Designing a nanobody against an insect LYR protein

The target was the Complex 1 LYR protein domain-containing protein from Neoptera, possibly a single domain of it.

Target sequence: MPAPGKLQVLTLYKALLREASKFPAYNFRMYGLRRVRDGFKINKSITDEAKIIEKYEEGIKSLDIIKRQVVISSLFRTDTLVIEKMQ

Starting nanobody, numbered sequentially rather than by an antibody scheme: QVQLQESGGGLVQAGGSLRLSCAASGTIYDDDKMGWYRQAPGKERELVASIIFEDSINYADSVKGRFTISRDNAKNTVYLQMNSLKPEDTAVYYCAVDRLIPLDDDDDYYYWGQGTQVTVSS

This is the structural model for those sequences.
């Protein structure tokens, strides 16, 4: 598998940011956005093609995980807490 | 490089409204987190509201339901509509950009405006 280009890598980071921004709870959202930014800072200077492939594949897996976590968080955040405190 | 200029601050009576504007010069990306922060004398600067991707909005608990942040990408401008103002909202309000993925080596992660004073009298 050839190493992803700069555009593919940037597209992945933007997708990670978009998914992290969907967390309903502020603390999870800020943590997710920070983790994505920190990953970009650490990885942006990597030039070894094997390492770039490894980090790109890790990013793709992380994107899938975050998507599932956002769905789970959205299903349980608002309806339970708001209803319990509306009285 | 981004420069931010706030406007719309001033003196207003409790219960009143103000609309702050922040015009940005330079390039603003949709994945830039834009926001409003405030600092009262002797206090730490605190987040008031932030927006990323036009649809991910966060408010401090103290302003929820009263303040609305919005973003006009065509004008490179972020707004803060402040309703039902209270004396405890008195502060210098700062516009900020948190550039999460800077593309240029000489780009900064954070840009700040000069601030605009909001004073709410009782």
């Amino acid at each position: 598998m050839p190493a992803p280009g700069k555009l593919q890598v940037l597209t992945l980071y933007k997708a990670l940011l978009r998914e992290a921004s969907k967390f309903p709870a502020y603390n999870f959202r800020m943590y997710g956005l920070r983790r994505v930014r920190d990953g970009f800072k650490i990885n942006k200077s990597i030039t070894d093609e094997a390492k770039i492939i490894e980090k790109y594949e890790e990013g793709i897996k992380s994107l899938d995980i975050i998507k599932r976590q956002v769905v789970i968080s959205s299903l349980f955040r608002t309806d339970t807490l708001v209803i319990e405190k509306m009285q | 490089q981004v420069q931010l200029q706030e406007s719309g601050g001033g003196l207003v009576q409790a219960g009143g409204s103000l609309r702050l504007s922040c015009a940005a010069s330079g390039t603003i990306y949709d994945d830039d987190k834009m926001g409003w922060y405030r600092q009262a004398p002797g206090k730490e600067r605190e987040l008031v509201a932030s927006i990323i991707f036009e649809d991910s909005i966060n408010y401090a608990d103290s302003v929820k339901g009263r303040f609305t942040i919005s973003r006009d990408n065509a004008k490179n401008t972020v707004y803060l509509q402040m309703n039902s103002l209270k004396p405890e909202d008195t502060a210098v309000y700062y516009c900020a950009v948190d550039r999460l993925i800077p593309l240029d080596d000489d780009d900064d992660y954070y840009y700040w405006g000069q601030g605009t004073q909001v004073t709410v009298s009782s």

Every structure and outcome described here came from a model's prediction, and none from an experiment.

Step 1 changed nanobody Phe53 to Leu in CDR2, with Pro102 to Val and Tyr110 to Asp in CDR3. The variant's engagement with the target was predicted to fade. Neither it nor the starting design could be placed reliably on the target, so contacts offered no explanation. The start remained the current lead.

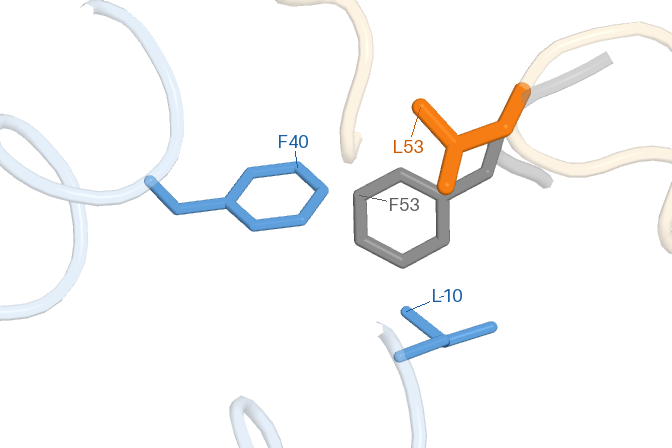
Phe53 to Leu near target Leu10 and Phe40, with the old binder laid onto the new pose (old side chain gray, new orange, target residues blue). Here and below, any dashes link polar atoms that lie close in one sampled model; the text goes by what most predictions agree on, which may be fewer bonds.

Step 2 made two CDR3 edits, Asp98 to Met and Asp104 to Ser. Relative to the current lead, predicted binding deteriorated. Removing two negative charges produced no dependable pose, and the pair was dropped.

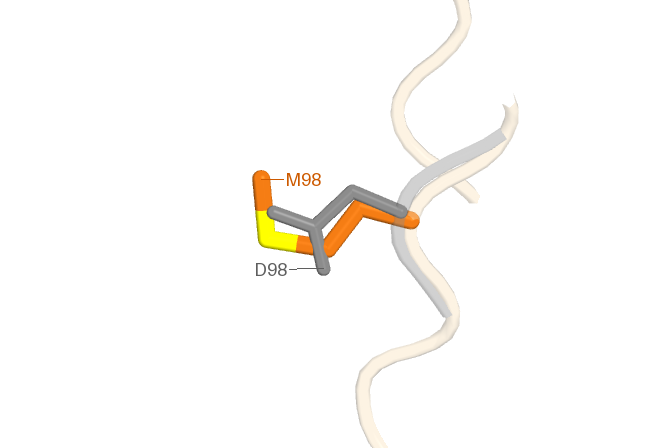
Asp98 to Met, with the old binder laid onto the new pose and no target residue close enough to draw.

Step 3 changed Leu100 to Tyr, Ile101 to Phe and Pro102 to Leu, and the computed call was worse. This bulkier CDR3 also gave no settled pose to interpret and was set aside.

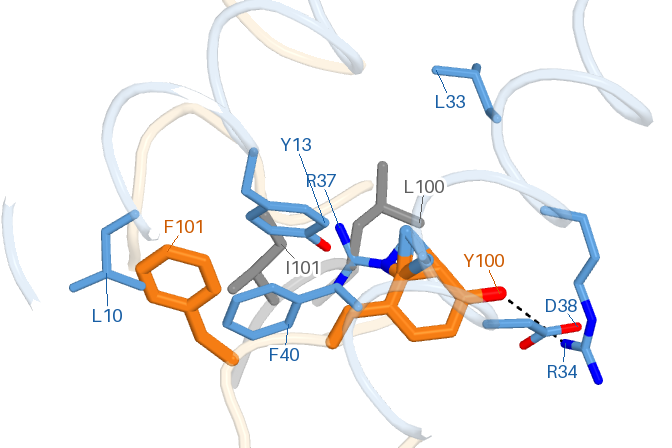
Leu100 to Tyr and Ile101 to Phe near target Tyr13, Leu33, Arg37 and Phe40.

Step 4 set Ile101 to Leu, Asp104 to Ser and Tyr110 to Glu against the current lead, and modelled binding was stronger. A credible pose emerged, with binder Leu101 nestled against target Tyr13, Lys14, Leu17 and Phe40, a largely hydrophobic helical surface well suited to leucine. Binder Ser104 and Glu110 made no lasting contact, though either could have influenced the loop's shape. All three edits were carried forward.

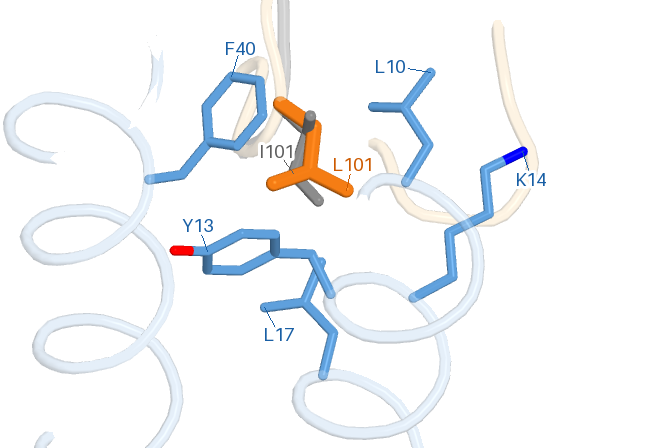
Ile101 to Leu among target Leu10, Tyr13, Lys14, Leu17 and Phe40.

Step 5 changed Phe53 to Asn and Ser56 to Lys in CDR2, and Leu103 to Phe in CDR3. The takeaway was that predicted binding deteriorated sharply. Binder Phe53 had covered target Leu17, Arg18 and Ser21, Ser56 had hydrogen-bonded to that serine's backbone, and Leu103 had rested on target Leu10. The variant had no reliable pose, perhaps because a small amide could not replace the aromatic ring, or because lysine suited this basic surface poorly.

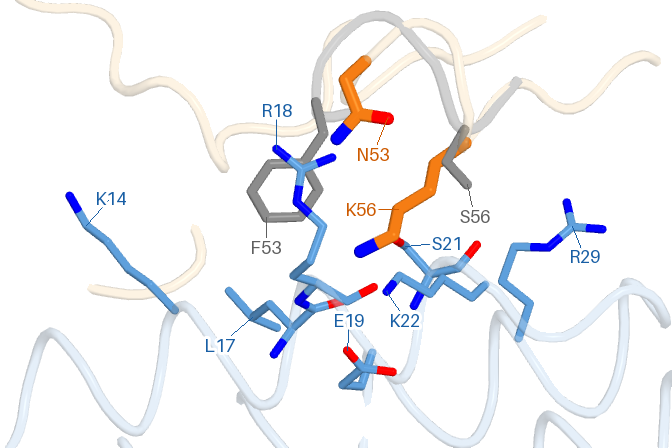
Phe53 to Asn and Ser56 to Lys, overlaid on the earlier pose near target Leu17, Arg18 and Ser21.

Step 6 changed Asp98 to Val and Pro102 to Asn. Engagement was predicted to fall steeply. Binder Asp98 had formed a salt bridge with target Arg37, and Pro102 had lain against target Phe40. Losing the charge pair, proline's packing or its rigidity might explain why the pose became uncertain.

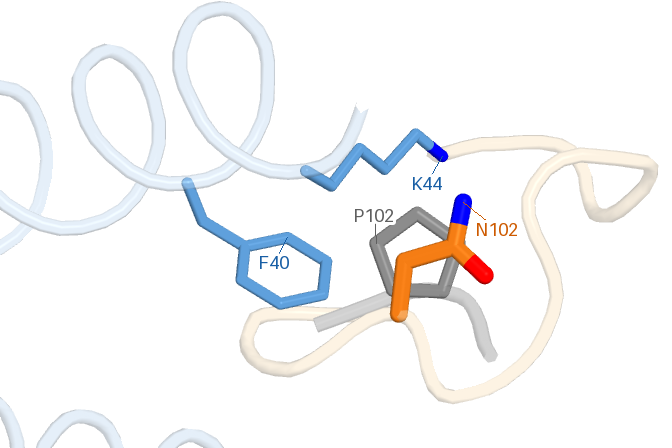
Pro102 to Asn, overlaid on the earlier pose near target Phe40 and Lys44.

Step 7 changed Asp31 to Phe in CDR1 and Ile52 to Ser in CDR2. Relative to the current lead, modelled binding deteriorated greatly. Binder Asp31 had touched target Leu17 and paired with the charge of Lys14, whereas Ile52 only grazed target Ser21 and Leu33. No clear pose remained. Phenylalanine cannot form a salt bridge, a plausible cause, although the edits were not separated.

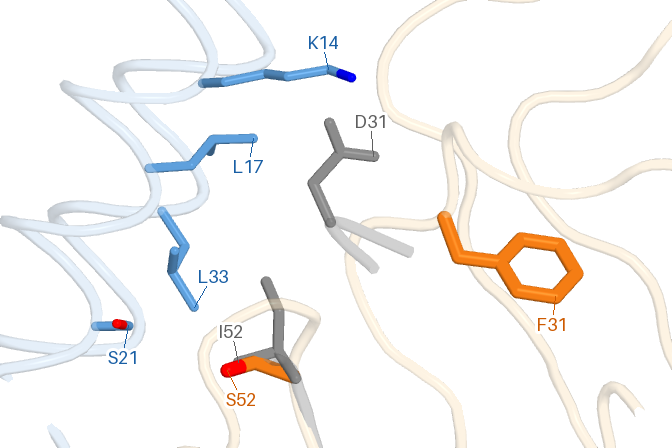
Asp31 to Phe and Ile52 to Ser, overlaid on the earlier pose near target Lys14, Leu17, Ser21 and Leu33.

Step 8 changed Asp98 to Met and Asp108 to Glu in CDR3, and the computed call was far better. Position 98 traded its salt bridge with target Arg37 for nonpolar packing against target Met30, while Glu108 made no steady contact. Elsewhere, binder Ile52 settled against target Leu33, Phe53 reached target Lys14, and Asn58 replaced Ser56 in bonding to the backbone of target Ser21. Binder Asp31 lost its packing against target Lys14 and Leu17. Met98 had also been part of the losing pair in step 2, so any benefit may have depended on the surrounding loop. Both edits were kept.

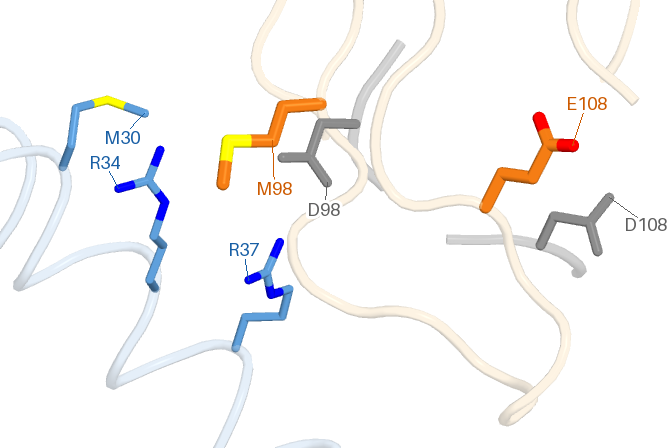
Asp98 to Met and Asp108 to Glu, with target Met30, Arg34 and Arg37.

Step 9 set Phe53 to Leu and, in CDR3, Tyr109 to Gly against the current lead, and predicted binding was much weaker. Binder Phe53 had spanned target Lys14, Leu17 and Arg18. Tyr109 had lain along target Arg37 and Lys41, hydrogen-bonding to the latter. Aromatic rings pack well against the long stems of basic residues, and removing both probably cost the variant its defined pose.

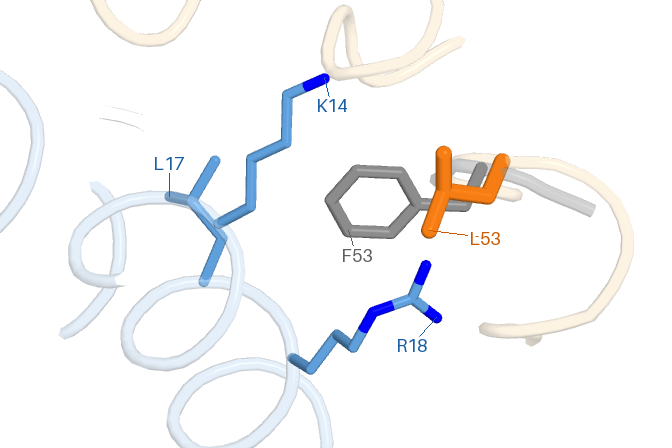
Phe53 to Leu, overlaid on the earlier pose near target Lys14, Leu17 and Arg18.

Step 10 changed Asp30 to Arg in CDR1, along with Phe53 to Gly and Tyr109 to Asp. The takeaway was a large loss of expected binding, with no trustworthy pose. The same two rings were gone, and binder Asp30's salt bridge with target Lys14 gave way to a potentially repulsive positive charge.

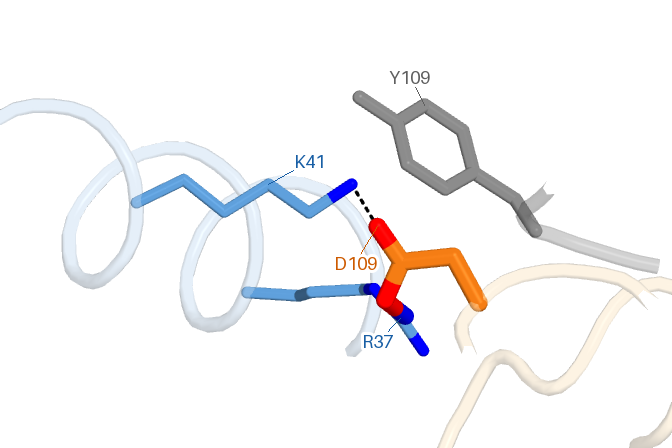
Tyr109 to Asp beside target Arg37 and Lys41.

Step 11 changed Pro102 to Arg and Tyr109 to His. Engagement was predicted to fade markedly. Binder Pro102 had fitted against target Arg37, Phe40 and Lys41, its backbone bonding to target Lys44. Arginine may have been awkward there, or histidine too short to reproduce tyrosine's contacts, but without a firm pose the cause stayed open.

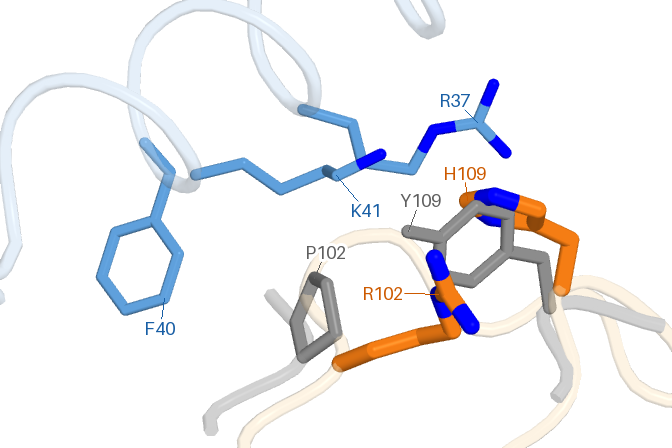
Pro102 to Arg and Tyr109 to His, overlaid on the earlier pose near target Arg37, Phe40 and Lys41.

Step 12 changed Leu100 to Pro and Pro102 to Tyr. Relative to the current lead, computed binding deteriorated severely. Binder Leu100 had made hydrophobic contact with target Leu17 and Leu33. Moving the proline removed that leucine and may have bent CDR3 differently, leaving the placement uncertain.

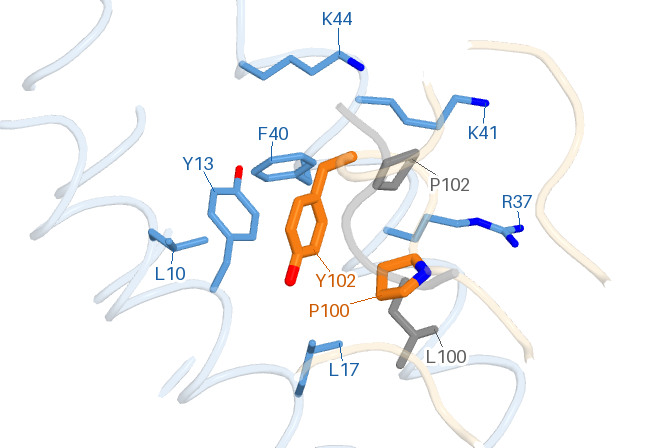
Leu100 to Pro and Pro102 to Tyr, overlaid on the earlier pose near target Leu17, Arg37 and Phe40.

Step 13 changed Ser56 to Thr and Ser104 to Asp, and the predicted call was far worse. Binder Ser56 had only brushed target Arg18 and Ser21, as Ser104 had brushed target Lys44. Such light contacts did not explain the loss of a reliable pose.

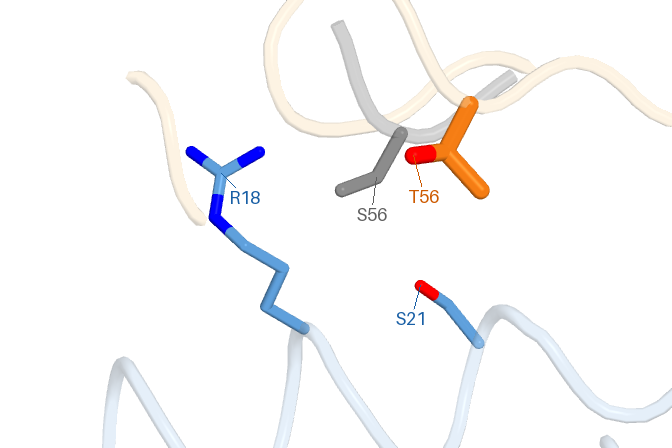
Ser56 to Thr beside target Arg18 and Ser21.

Step 14 set Leu101 to Gln and Leu103 to Tyr against the current lead, and modelled binding was far weaker. Binder Leu101 had occupied the patch formed by target Tyr13, Leu17 and Phe40. Leu103 had shared that phenylalanine and bonded through its backbone to target Lys44. Polar groups probably suited this oily surface poorly, and no convincing pose survived.

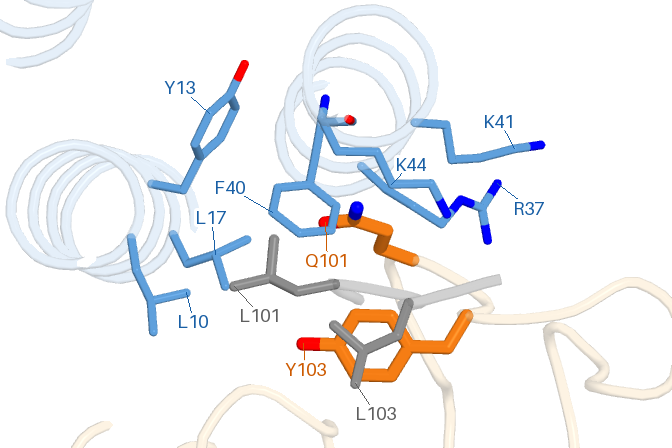
Leu101 to Gln and Leu103 to Tyr, overlaid on the earlier pose near target Tyr13, Leu17, Phe40 and Lys44.

Step 15 restored three starting residues through Met98 to Asp, Leu101 to Ile and Ser104 to Asp. The takeaway was that predicted binding dropped heavily. The side chains that had met target Met30 and the Tyr13 patch were both replaced, and the pose became doubtful. Isoleucine branches closer to the backbone than leucine and may have fitted less well, but Asp104 was also a suspect, as in step 13.

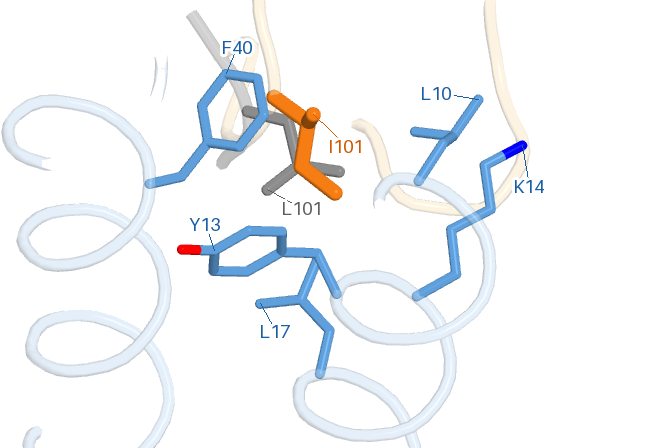
Leu101 to Ile among target Leu10, Tyr13, Lys14, Leu17 and Phe40.

Step 16 changed Lys33 to Leu in CDR1 and Pro102 to Lys. Engagement was predicted to intensify. Binder position 33 shifted its contact from target Leu33 to target Met30. Lys102 kept the backbone hydrogen bond to target Lys44, but gave up proline's packing and brought a like charge near that lysine. Binder Asp31 regained packing against target Lys14, and Leu100 exchanged target Leu33 for Arg37. Binder Ile52 lost its packing against target Leu33, and Asp105 lost a salt bridge with target Lys44. Removing a charge from the hydrophobic surface around target Met30 may have outweighed these costs, though neither edit was tested alone. Both were carried forward.

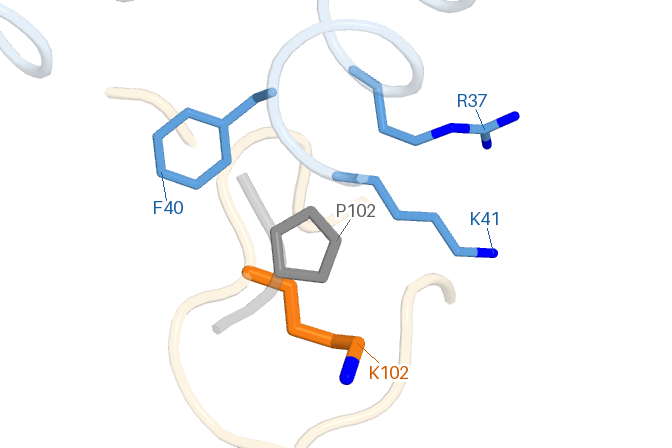
Pro102 to Lys beside target Arg37, Phe40 and Lys41.

Step 17 changed Asp30 to Gly, Leu100 to Met and Tyr109 to Phe. Relative to the current lead, expected binding deteriorated sharply. The edits removed the acid paired with target Lys14, reshaped the side chain against target Leu17 and Arg37, and took the hydroxyl off the ring beside that arginine. Any of these could have unsettled the pose.

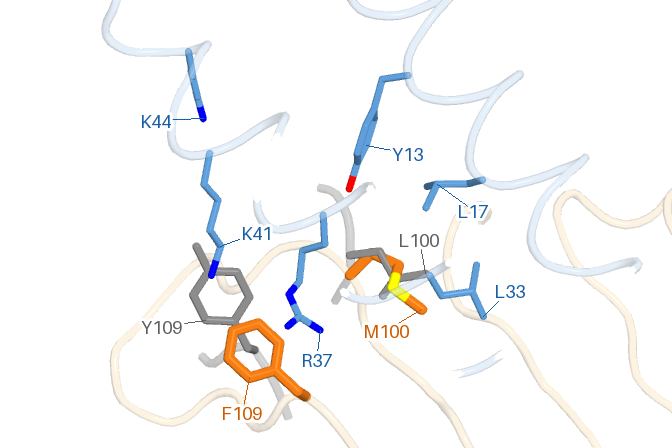
Leu100 to Met and Tyr109 to Phe near target Leu17, Leu33, Arg37 and Lys41.

Step 18 changed Asn58 to Ser in CDR2, with Arg99 to Gln and Leu100 to Ile in CDR3, and the computed call was far worse. Binder Asn58 had hydrogen-bonded to target Arg29 and the Ser21 backbone, while Arg99 scarcely reached target Arg37. The variant could not be placed with confidence. Serine may have been too short to make both bonds, or isoleucine a poorer shape against target Leu17 and Arg37.

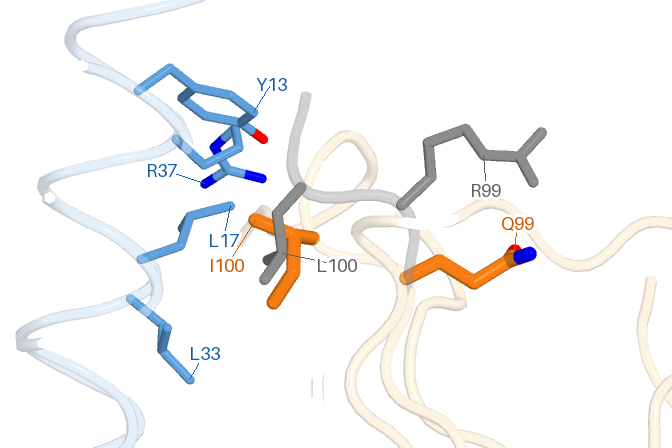
Leu100 to Ile and Arg99 to Gln near target Tyr13, Leu17, Leu33 and Arg37.

The best design overall came from step 16. It combined the edits of steps 4, 8 and 16, had a confidently modelled interface, and was predicted to bind far better than the start.

Final sequence: QVQLQESGGGLVQAGGSLRLSCAASGTIYDDDLMGWYRQAPGKERELVASIIFEDSINYADSVKGRFTISRDNAKNTVYLQMNSLKPEDTAVYYCAVMRLLKLSDDDEYEYWGQGTQVTVSS

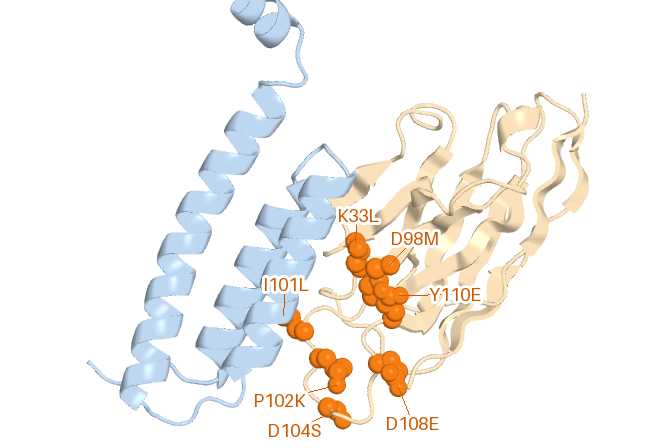
The whole final complex, with the target pale blue, the binder pale orange and side chains that differ from the start as orange spheres.

The predictions favored a hydrophobic center, with binder leucines at 100, 101 and 103 covering target Tyr13, Leu17, Arg37 and Phe40, and binder Leu33 against target Met30. Aromatic rings flanked it, Phe53 across target Lys14, Leu17 and Arg18, and Tyr109 against target Arg37. Around them, binder Asp30, Asp55 and Asp61 paired with target Lys14, Arg18 and Arg77, respectively. Binder Ser56 and Asn58 hydrogen-bonded to target Ser21, Asn58 also held target Arg29, and framework Leu47 met target Tyr26. Position 102 bonded to target Lys44 through its backbone as either proline or lysine. Met98 and Ser104 belonged to the favored combination despite lacking a clear final contact.

The predictions disfavored variants that shrank the rings at 53 and 109, replaced the CDR3 leucines even with close relatives, removed the acids near target Lys14, shortened Asn58 or returned aspartate to 104. Because edits always came in groups, these preferences were firmer for the combinations than for any single residue.